Interviewer: This site on an ASCH domain-containing protein from Alphaproteobacteria mixes greasy side chains with charges and exposed backbone. A binder has to cover the first without leaving polar groups stranded away from water. What do the predictions say about doing that with a 93-residue helical minibinder?

The target sequence: MVAYNFKPRFVEPIALGAKAQTIRAHRGITNQGRHARPGEPLQLYTGMRTRHCKLIGRTTCESVDRIVLTLPSLAQRPSVILTNSAGTVIEDTDDPGKLDAFARRDGFRDFDDMAAFWRAEHPDVWVFSGVVIRWPPFQNLDALDPARAA

The starting binder: MSEFLRNYEDYMEHLSKKFGSVMGALHEVMGDDPEVRRLNAKWAGIQAEFGRKFAAAEGASEEEKDRLFNELLQAAADFMNEAFRVYDEELAK

Predicted structure:
Amino acid sequence: MVAYNFKPRFVEPIALGAKAQTIRAHRGITNQGRHARPGEPLQLYTGMRTRHCKLIGRTTCESVDRIVLTLPSLAQRPSVILTNSAGTVIEDTDDPGKLDAFARRDGFRDFDDMAAFWRAEHPDVWVFSGVVIRWPPFQNLDALDPARAA
Amino acid sequence: MSEFLRNYEDYMEHLSKKFGSVMGALHEVMGDDPEVRRLNAKWAGIQAEFGRKFAAAEGASEEEKDRLFNELLQAAADFMNEAFRVYDEELAK
């Protein structure tokens, strides 16, 4: 069982099934915990360190792929490389339409929105390496109820 | 050659294309600067280190192989971020 915390902006896309993945930094390189494995239960929260902690939903890890995310810079166009657990490259793209589609699957408006978010969260990072954890899309309308969401 | 080593080599080919563009941009703005030479040598060192590690890990557990891939990707990202930082600092001059 692995729990993941999400910023408030992602509650609605997750609860509506529009966002069924999350991108996280590598674990297990240092003395940190581990990421979920396919088949493991997931708990998706918002506000975990606050009294406003809410469960967005429970689901099951479907896949964990590796990502190298290159942000826009003067030196290079942005790109996404996805690699499965066996080391096979399953996607390698710098196409603006595909990058926008990838960003939308992660709950952003487009790739520029994702890049701005990334630069705010990870200052001085042009290349982010981590994992993409995916689950089957689900809906949990109770998570969107103002009386329950907070 | 095993599937594990083939996957490593295929992945390194994809990474090398991305990193080659950055190093090319660095060379364009800085020329044959000692810093550009240092970064090229550092990348060559990373490739040699992981080449040895992957070859030695062919019979390793799936968990050890997974950690090795994660280490490679993090090392590659760290190198790229260093290269981008050097590029940005040069342009700010």
């Amino acid at each position: 069982m692995v729990a993941y915390n999400f910023k408030p902006r992602f509650v609605e896309p997750i609860a509506l099934g529009a966002k069924a993945q999350t991108i996280r930094a590598h674990r297990g390189i240092t003395n940190q915990g581990r990421h979920a494995r396919p088949g493991e239960p997931l708990q998706l929260y918002t506000g975990m360190r606050t009294r406003h902690c809410k469960l967005i939903g429970r689901t099951t890890c479907e896949s964990v792929d590796r990502i190298v995310l290159t942000l826009p810079s003067l030196a290079q166009r942005p790109s996404v490389i996805l690699t499965n657990s066996a080391g096979t490259v399953i996607e390698d793209t710098d196409d603006p339409g595909k990058l926008d589609a990838f960003a939308r699957r992660d709950g952003f408006r487009d790739f520029d929105d994702m890049a701005a978010f990334w630069r705010a969260e990870h200052p001085d990072v042009w290349v982010f390496s981590g994992v993409v954890i995916r689950w089957p899309p689900f809906q949990n309308l109770d998570a969107l109820d103002p009386a329950r969401a907070a | 050659m095993s599937e594990f080593l083939r996957n490593y080599e295929d992945y390194m080919e994809h990474l090398s294309k991305k990193f080659g563009s950055v190093m090319g941009a660095l060379h364009e703005v800085m020329g044959d600067d000692p810093e550009v030479r240092r970064l090229n040598a550092k990348w060559a060192g990373i490739q040699a280190e992981f080449g040895r590690k992957f070859a030695a890990a062919e019979g390793a557990s799936e968990e050890e192989k997974d950690r090795l891939f994660n280490e490679l990707l993090q090392a590659a990202a760290d190198f790229m971020n260093e290269a981008f930082r050097v590029y940005d600092e040069e342009l700010a001059k």

Designer: Every structure and outcome here is computed, with none measured at the bench. The binder's first helix lies against target residues including A75, I81 and V89, while its third reaches from the target's R66 to W126 and V127. Each round makes a mutation in the best design so far and compares the two.

Interviewer: How would L91->Y in the binder change the interaction?

Designer: It likely wouldn't change the predicted binding. Leucine, at the end of the third helix, rests against the target's L74, and tyrosine does the same. The ring and hydroxyl find no new partner, so leucine stays.

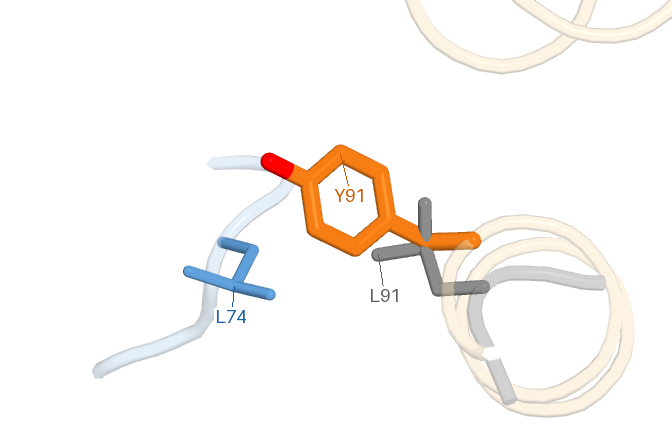
L91->Y beside the target's L74, with the old side chain in gray, the new one in orange and target residues in blue. These views use one predicted model apiece and draw its polar contacts as dashes; a bond that most other predictions lack is treated as absent in the text.

Interviewer: Is R67->G enhancing, neutral or detrimental for affinity?

Designer: Neutral, as modelled. Neither residue holds a steady contact with the target from this third-helix position. Glycine can destabilize a helix, but no cost shows here. R67 stays.

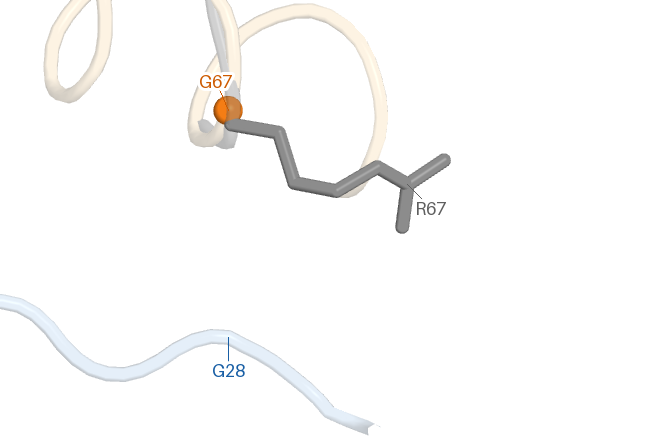
R67->G, with the target's G28.

Interviewer: Tighter or looser binding after A25->L?

Designer: Neither, really, in the prediction. Both side chains meet the target's A75 from the first helix, and the binder's F84 loses its contact with the target's S73. The extra bulk earns nothing, so alanine remains.

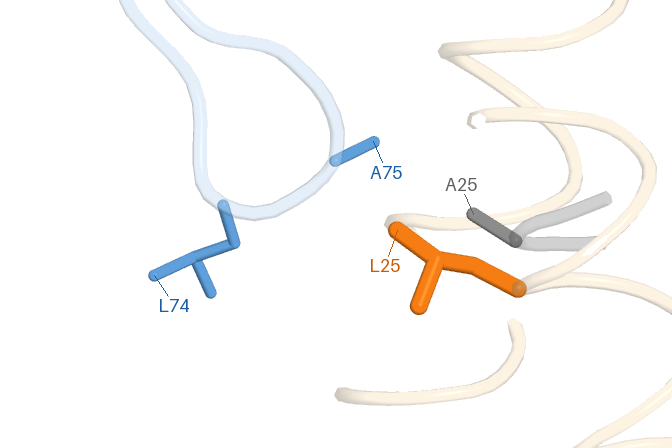
A25->L near the target's L74 and A75.

Interviewer: What would S21->V do to the interaction?

Designer: Little or nothing is expected. This first-helix serine only grazes the target's A75 and Q76. Valine sits more fully against Q76, but without benefit, and the starting binder is still the best design so far.

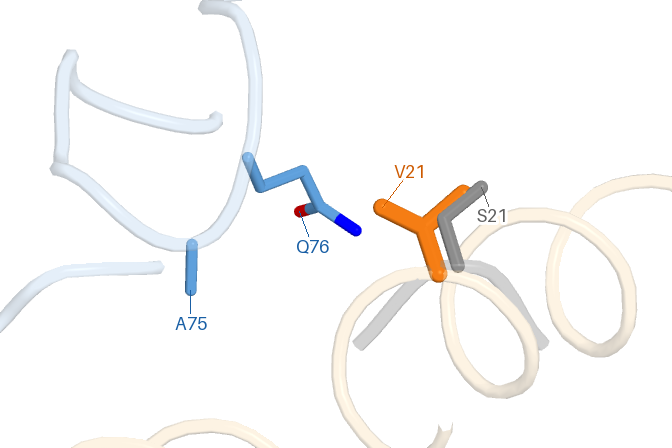
S21->V beside the target's A75 and Q76.

Interviewer: How would you classify A77->L?

Designer: Strongly detrimental to predicted affinity. Alanine, in the third helix, just brushes the target's V127 and S129. With leucine the binder can't be placed reliably, so there are no new contacts to read. My inference is that the helix runs too close to the target's strand to admit a large side chain. Alanine stays.

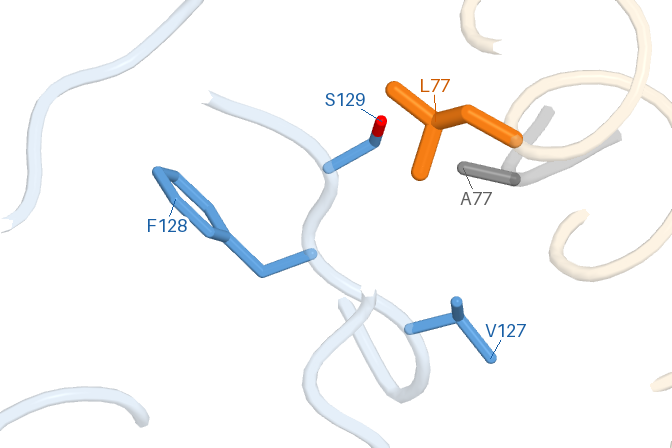
A77->L, with the target's V127, F128 and S129.

Interviewer: Tighter or looser after N81->V?

Designer: Far looser, by prediction. This third-helix asparagine hydrogen-bonds to the backbone of the target's W126 and V127 and lies against V127. The valine variant gives no trustworthy arrangement of the complex. Valine's side chain can't make those bonds, which probably explains the loss, though its branched shape also suits helices poorly. N81 is retained.

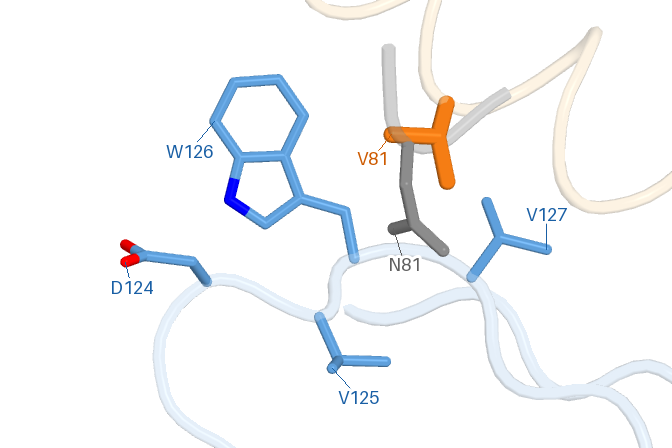
N81->V beside the target's D124, V125, W126 and V127.

Interviewer: How would F84->H change the interaction?

Designer: It is predicted to strengthen it greatly. Phenylalanine, on the third helix, sits among the target's S73, A75, Q76, W126 and V127. Histidine still lies against Q76 and W126, and adds hydrogen bonds to S73 and Q76. The binder's S21 also gains contact with the target's Q76, and its N81 with the target's W126.

This partly polar pocket seems to prefer a smaller ring that can both cover surface and hydrogen-bond. The H84 variant becomes the best design so far.

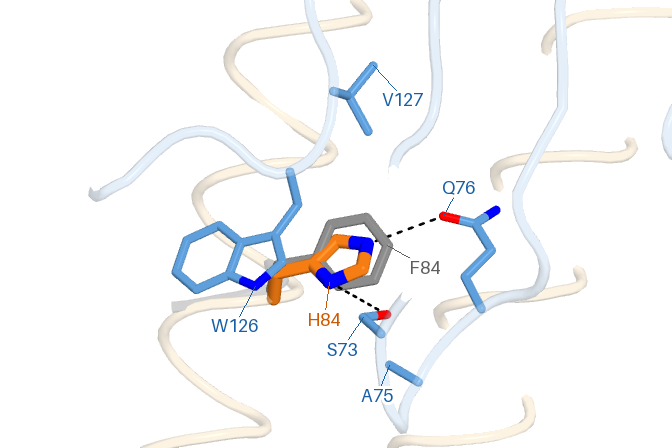
F84->H among the target's S73, A75, Q76, W126 and V127.

Interviewer: Is K18->R enhancing, neutral or detrimental?

Designer: Neutral in the prediction. This first-helix lysine has a backbone hydrogen bond with the target's Q76, a hydrogen bond to S79, contact with I81 and a salt bridge to D92. Arginine adds a salt bridge to the target's D94 but meets S79 without the hydrogen bond. Those changes may cancel, and lysine stays.

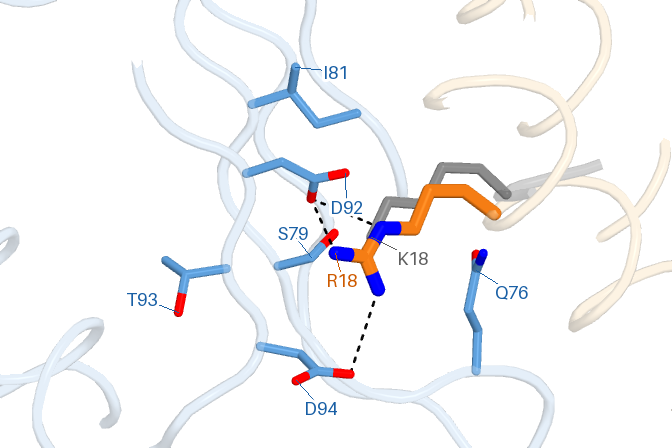
K18->R, with the target's Q76, S79, I81, D92 and D94.

Interviewer: Does N40->R make binding tighter or looser?

Designer: Neither, as computed. The position is on the second helix, where neither asparagine nor arginine engages the target consistently. The mutation isn't carried forward.

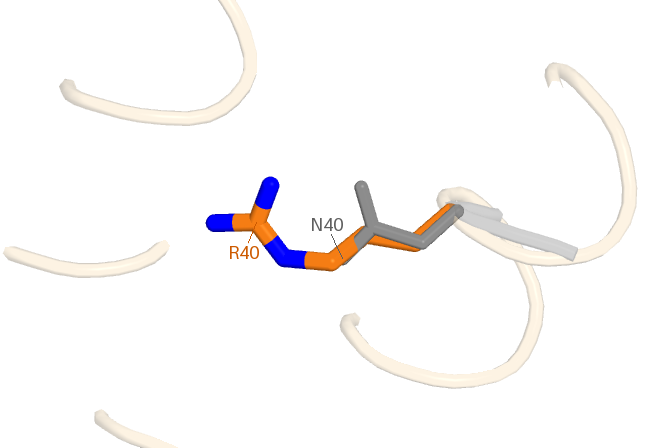
N40->R, with no target residue near enough to be drawn.

Interviewer: How would D10->H affect the interaction?

Designer: It would weaken it sharply, according to the prediction. Aspartate, on the first helix, scarcely reaches the target's V89. Histidine settles against it, while the binder's Y11 and H14 both lose V89, and its K18 loses the backbone hydrogen bond with the target's Q76.

There are gains too: the binder's N7 and S21 bond to the target's backbone at G87 and A75 respectively, and its H14 meets the target's I81. Histidine may nudge the helix into a poorer seating, so new contacts alone are no sign of progress. D10 stays.

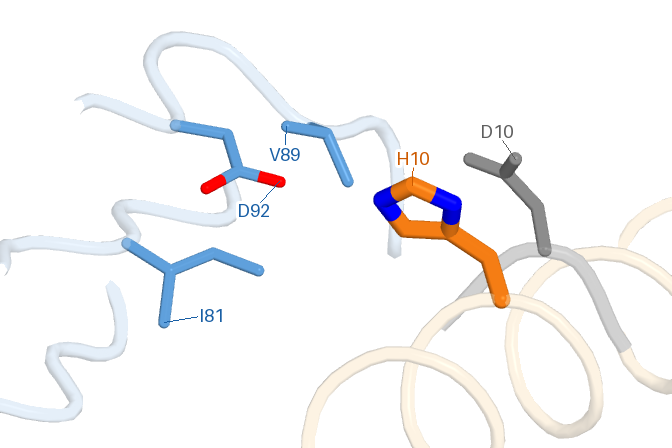
D10->H near the target's I81, V89 and D92.

Interviewer: Which class does V22->L fall into?

Designer: Enhancing, for predicted affinity. Both residues only skim the target's A75 and Q76 from the first helix. The binder's S21 loses contact with Q76, and its H84 loses the hydrogen bond to the target's S73, so the contacts don't explain the gain. L22 joins H84 in the best design so far.

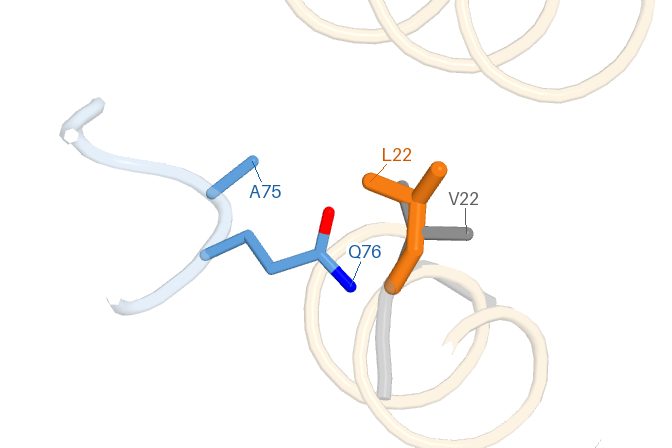
V22->L beside the target's A75 and Q76.

Interviewer: Tighter or looser with F69->N?

Designer: Neither is expected. This third-helix phenylalanine covers the target's R66 and G87, while asparagine reaches only R66. The G87 contact looks dispensable, but with nothing gained, F69 stays.

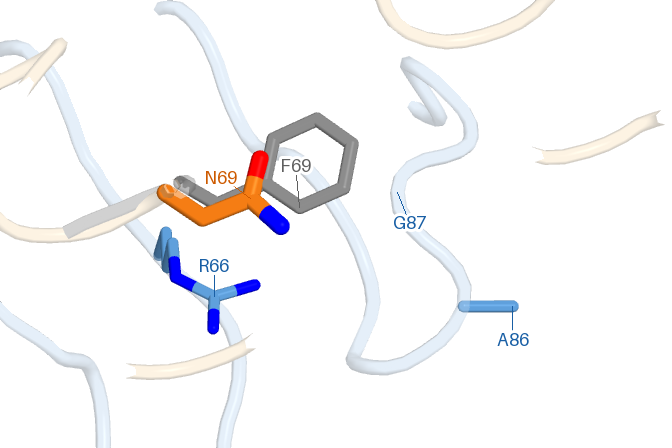
F69->N, with the target's R66, A86 and G87.

Interviewer: How would K18->R change things now that the binder has L22?

Designer: Predicted binding again stays about the same. Arginine keeps the backbone hydrogen bond with the target's Q76 and bridges both D92 and D94, but gives up the S79 hydrogen bond and the I81 contact. The binder's R67, which by now touches the target's I29, loses that contact. It looks like another even trade, so lysine remains.

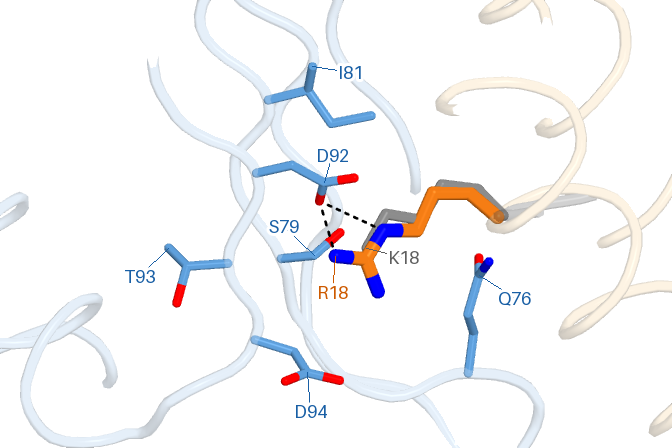
K18->R among the target's Q76, S79, I81, D92 and D94.

Interviewer: Enhancing, neutral or detrimental for G24->S?

Designer: Neutral, as modelled. Neither residue has a lasting target contact from this spot on the first helix. Elsewhere, the binder's S21 gains a hydrogen bond to the target's Q76, its D66 loses a backbone hydrogen bond with the target's R66, and its R67 leaves the target's I29. Glycine is kept.

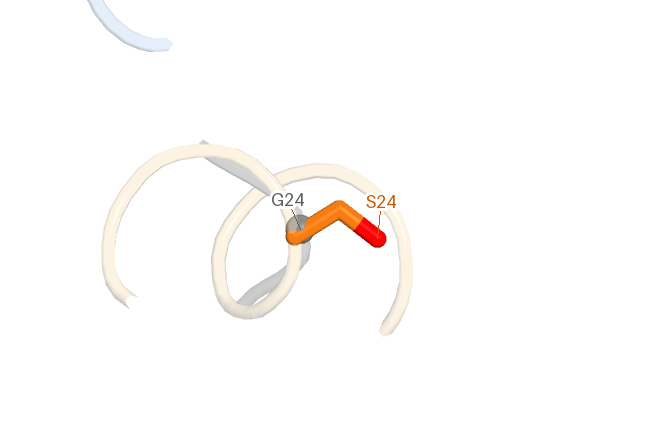
G24->S, with no target residue close enough to show.

Interviewer: Is binding tighter or looser after F69->L?

Designer: Neither, by prediction. Like asparagine, leucine keeps the target's R66 and drops G87. The binder's R67 and L73 also lose the target's I29 and V68 respectively. F69 stays, though an aromatic ring appears optional here.

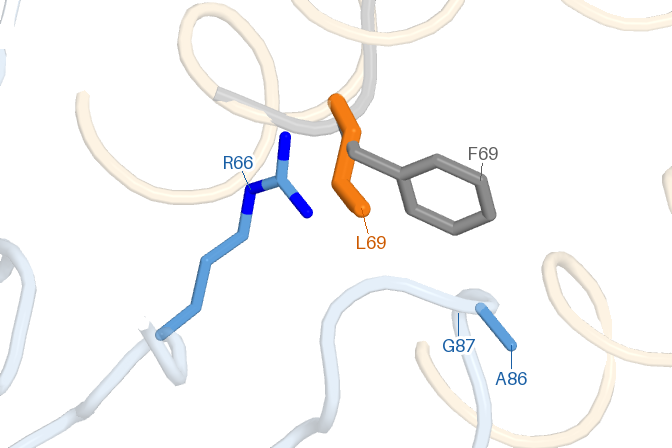
F69->L beside the target's R66, A86 and G87.

Interviewer: What would L73->A do to the interaction?

Designer: It is predicted to strengthen it. Leucine, on the third helix, presses against the target's strand residues R66 and V68, and alanine keeps only R66. Around it, the binder's Y11 gains contact with the target's R66, its D66 with the target's S85, and its F69 with the target's A86. The binder loses Y11's hydrogen bond to the target's T83 and R67's contact with the target's I29.

Removing bulk plausibly lets the neighbors settle closer. A73 enters the best design so far.

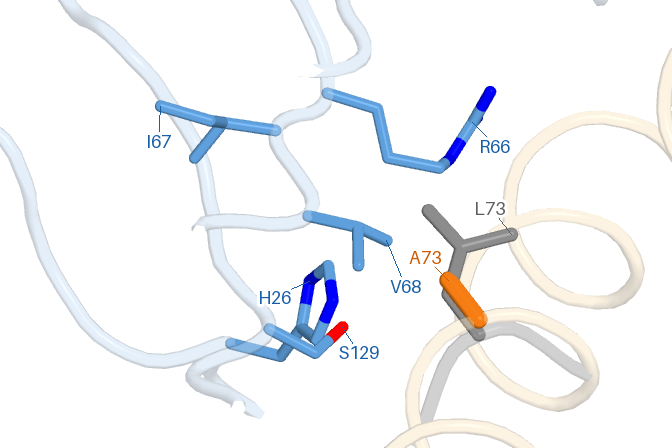
L73->A, with the target's H26, R66, I67, V68 and S129.

Interviewer: How would you classify D10->K?

Designer: Neutral for computed affinity. Aspartate's faint touch on the target's V89 gives way to a lysine with no regular partner. Since reversing the charge is tolerated, histidine's penalty more likely comes from intruding at V89 than from removing the acid. D10 remains.

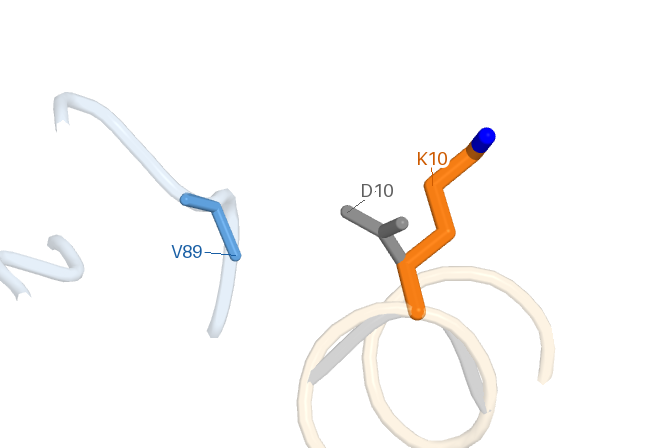
D10->K near the target's V89.

Interviewer: Tighter or looser after L15->I?

Designer: Neither, really, as predicted. From the first helix, leucine lightly brushes the target's V68 and I81, and isoleucine only I81. Reshaping so marginal a contact seems to matter little, and leucine stays.

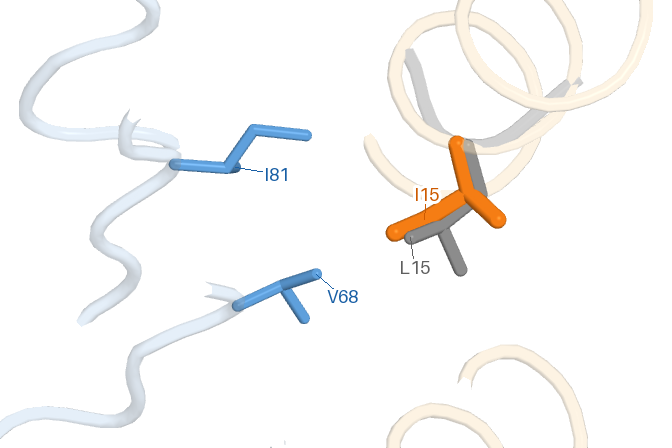
L15->I, with the target's V68 and I81.

Interviewer: Which design ranks highest overall?

Designer: The one carrying F84->H, V22->L and L73->A. It ranks far above the start, and its interface is predicted with confidence.

Its sequence: MSEFLRNYEDYMEHLSKKFGSLMGALHEVMGDDPEVRRLNAKWAGIQAEFGRKFAAAEGASEEEKDRLFNELAQAAADFMNEAHRVYDEELAK

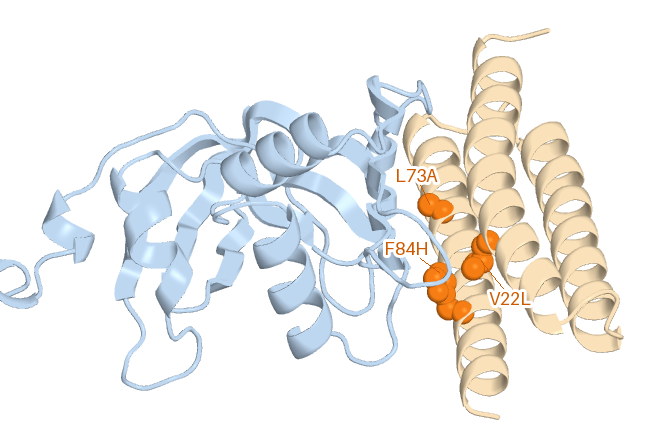
The whole final complex, with the target in pale blue, the binder in pale orange and side chains that differ from the start as orange spheres.

Interviewer: So what does this target want from a binder?

Designer: The predictions favor a close-fitting third helix with well-placed polar groups: asparagine at 81 for the target's backbone at W126 and V127, histidine at 84 to bond with the target's Q76 and lie against W126, and small alanines at 73 and 77 facing the strands. They also favor leucine at 22, for no reason the contacts reveal.

In the modelled complex, the binder's K18, E63 and D66 pair with the target's D92, R37 and R66 respectively, and the binder's N7, Y11 and H14 seat the first helix. Of those, only position 18 is varied, and arginine serves as well as lysine.

The predictions argue against leucine at 77, valine at 81 and histidine at 10, and show no reward for more greasy surface at 21, 25 or 91. They favor keeping side chains small where the helix runs close, and offering hydrogen bonds where the target exposes polar groups.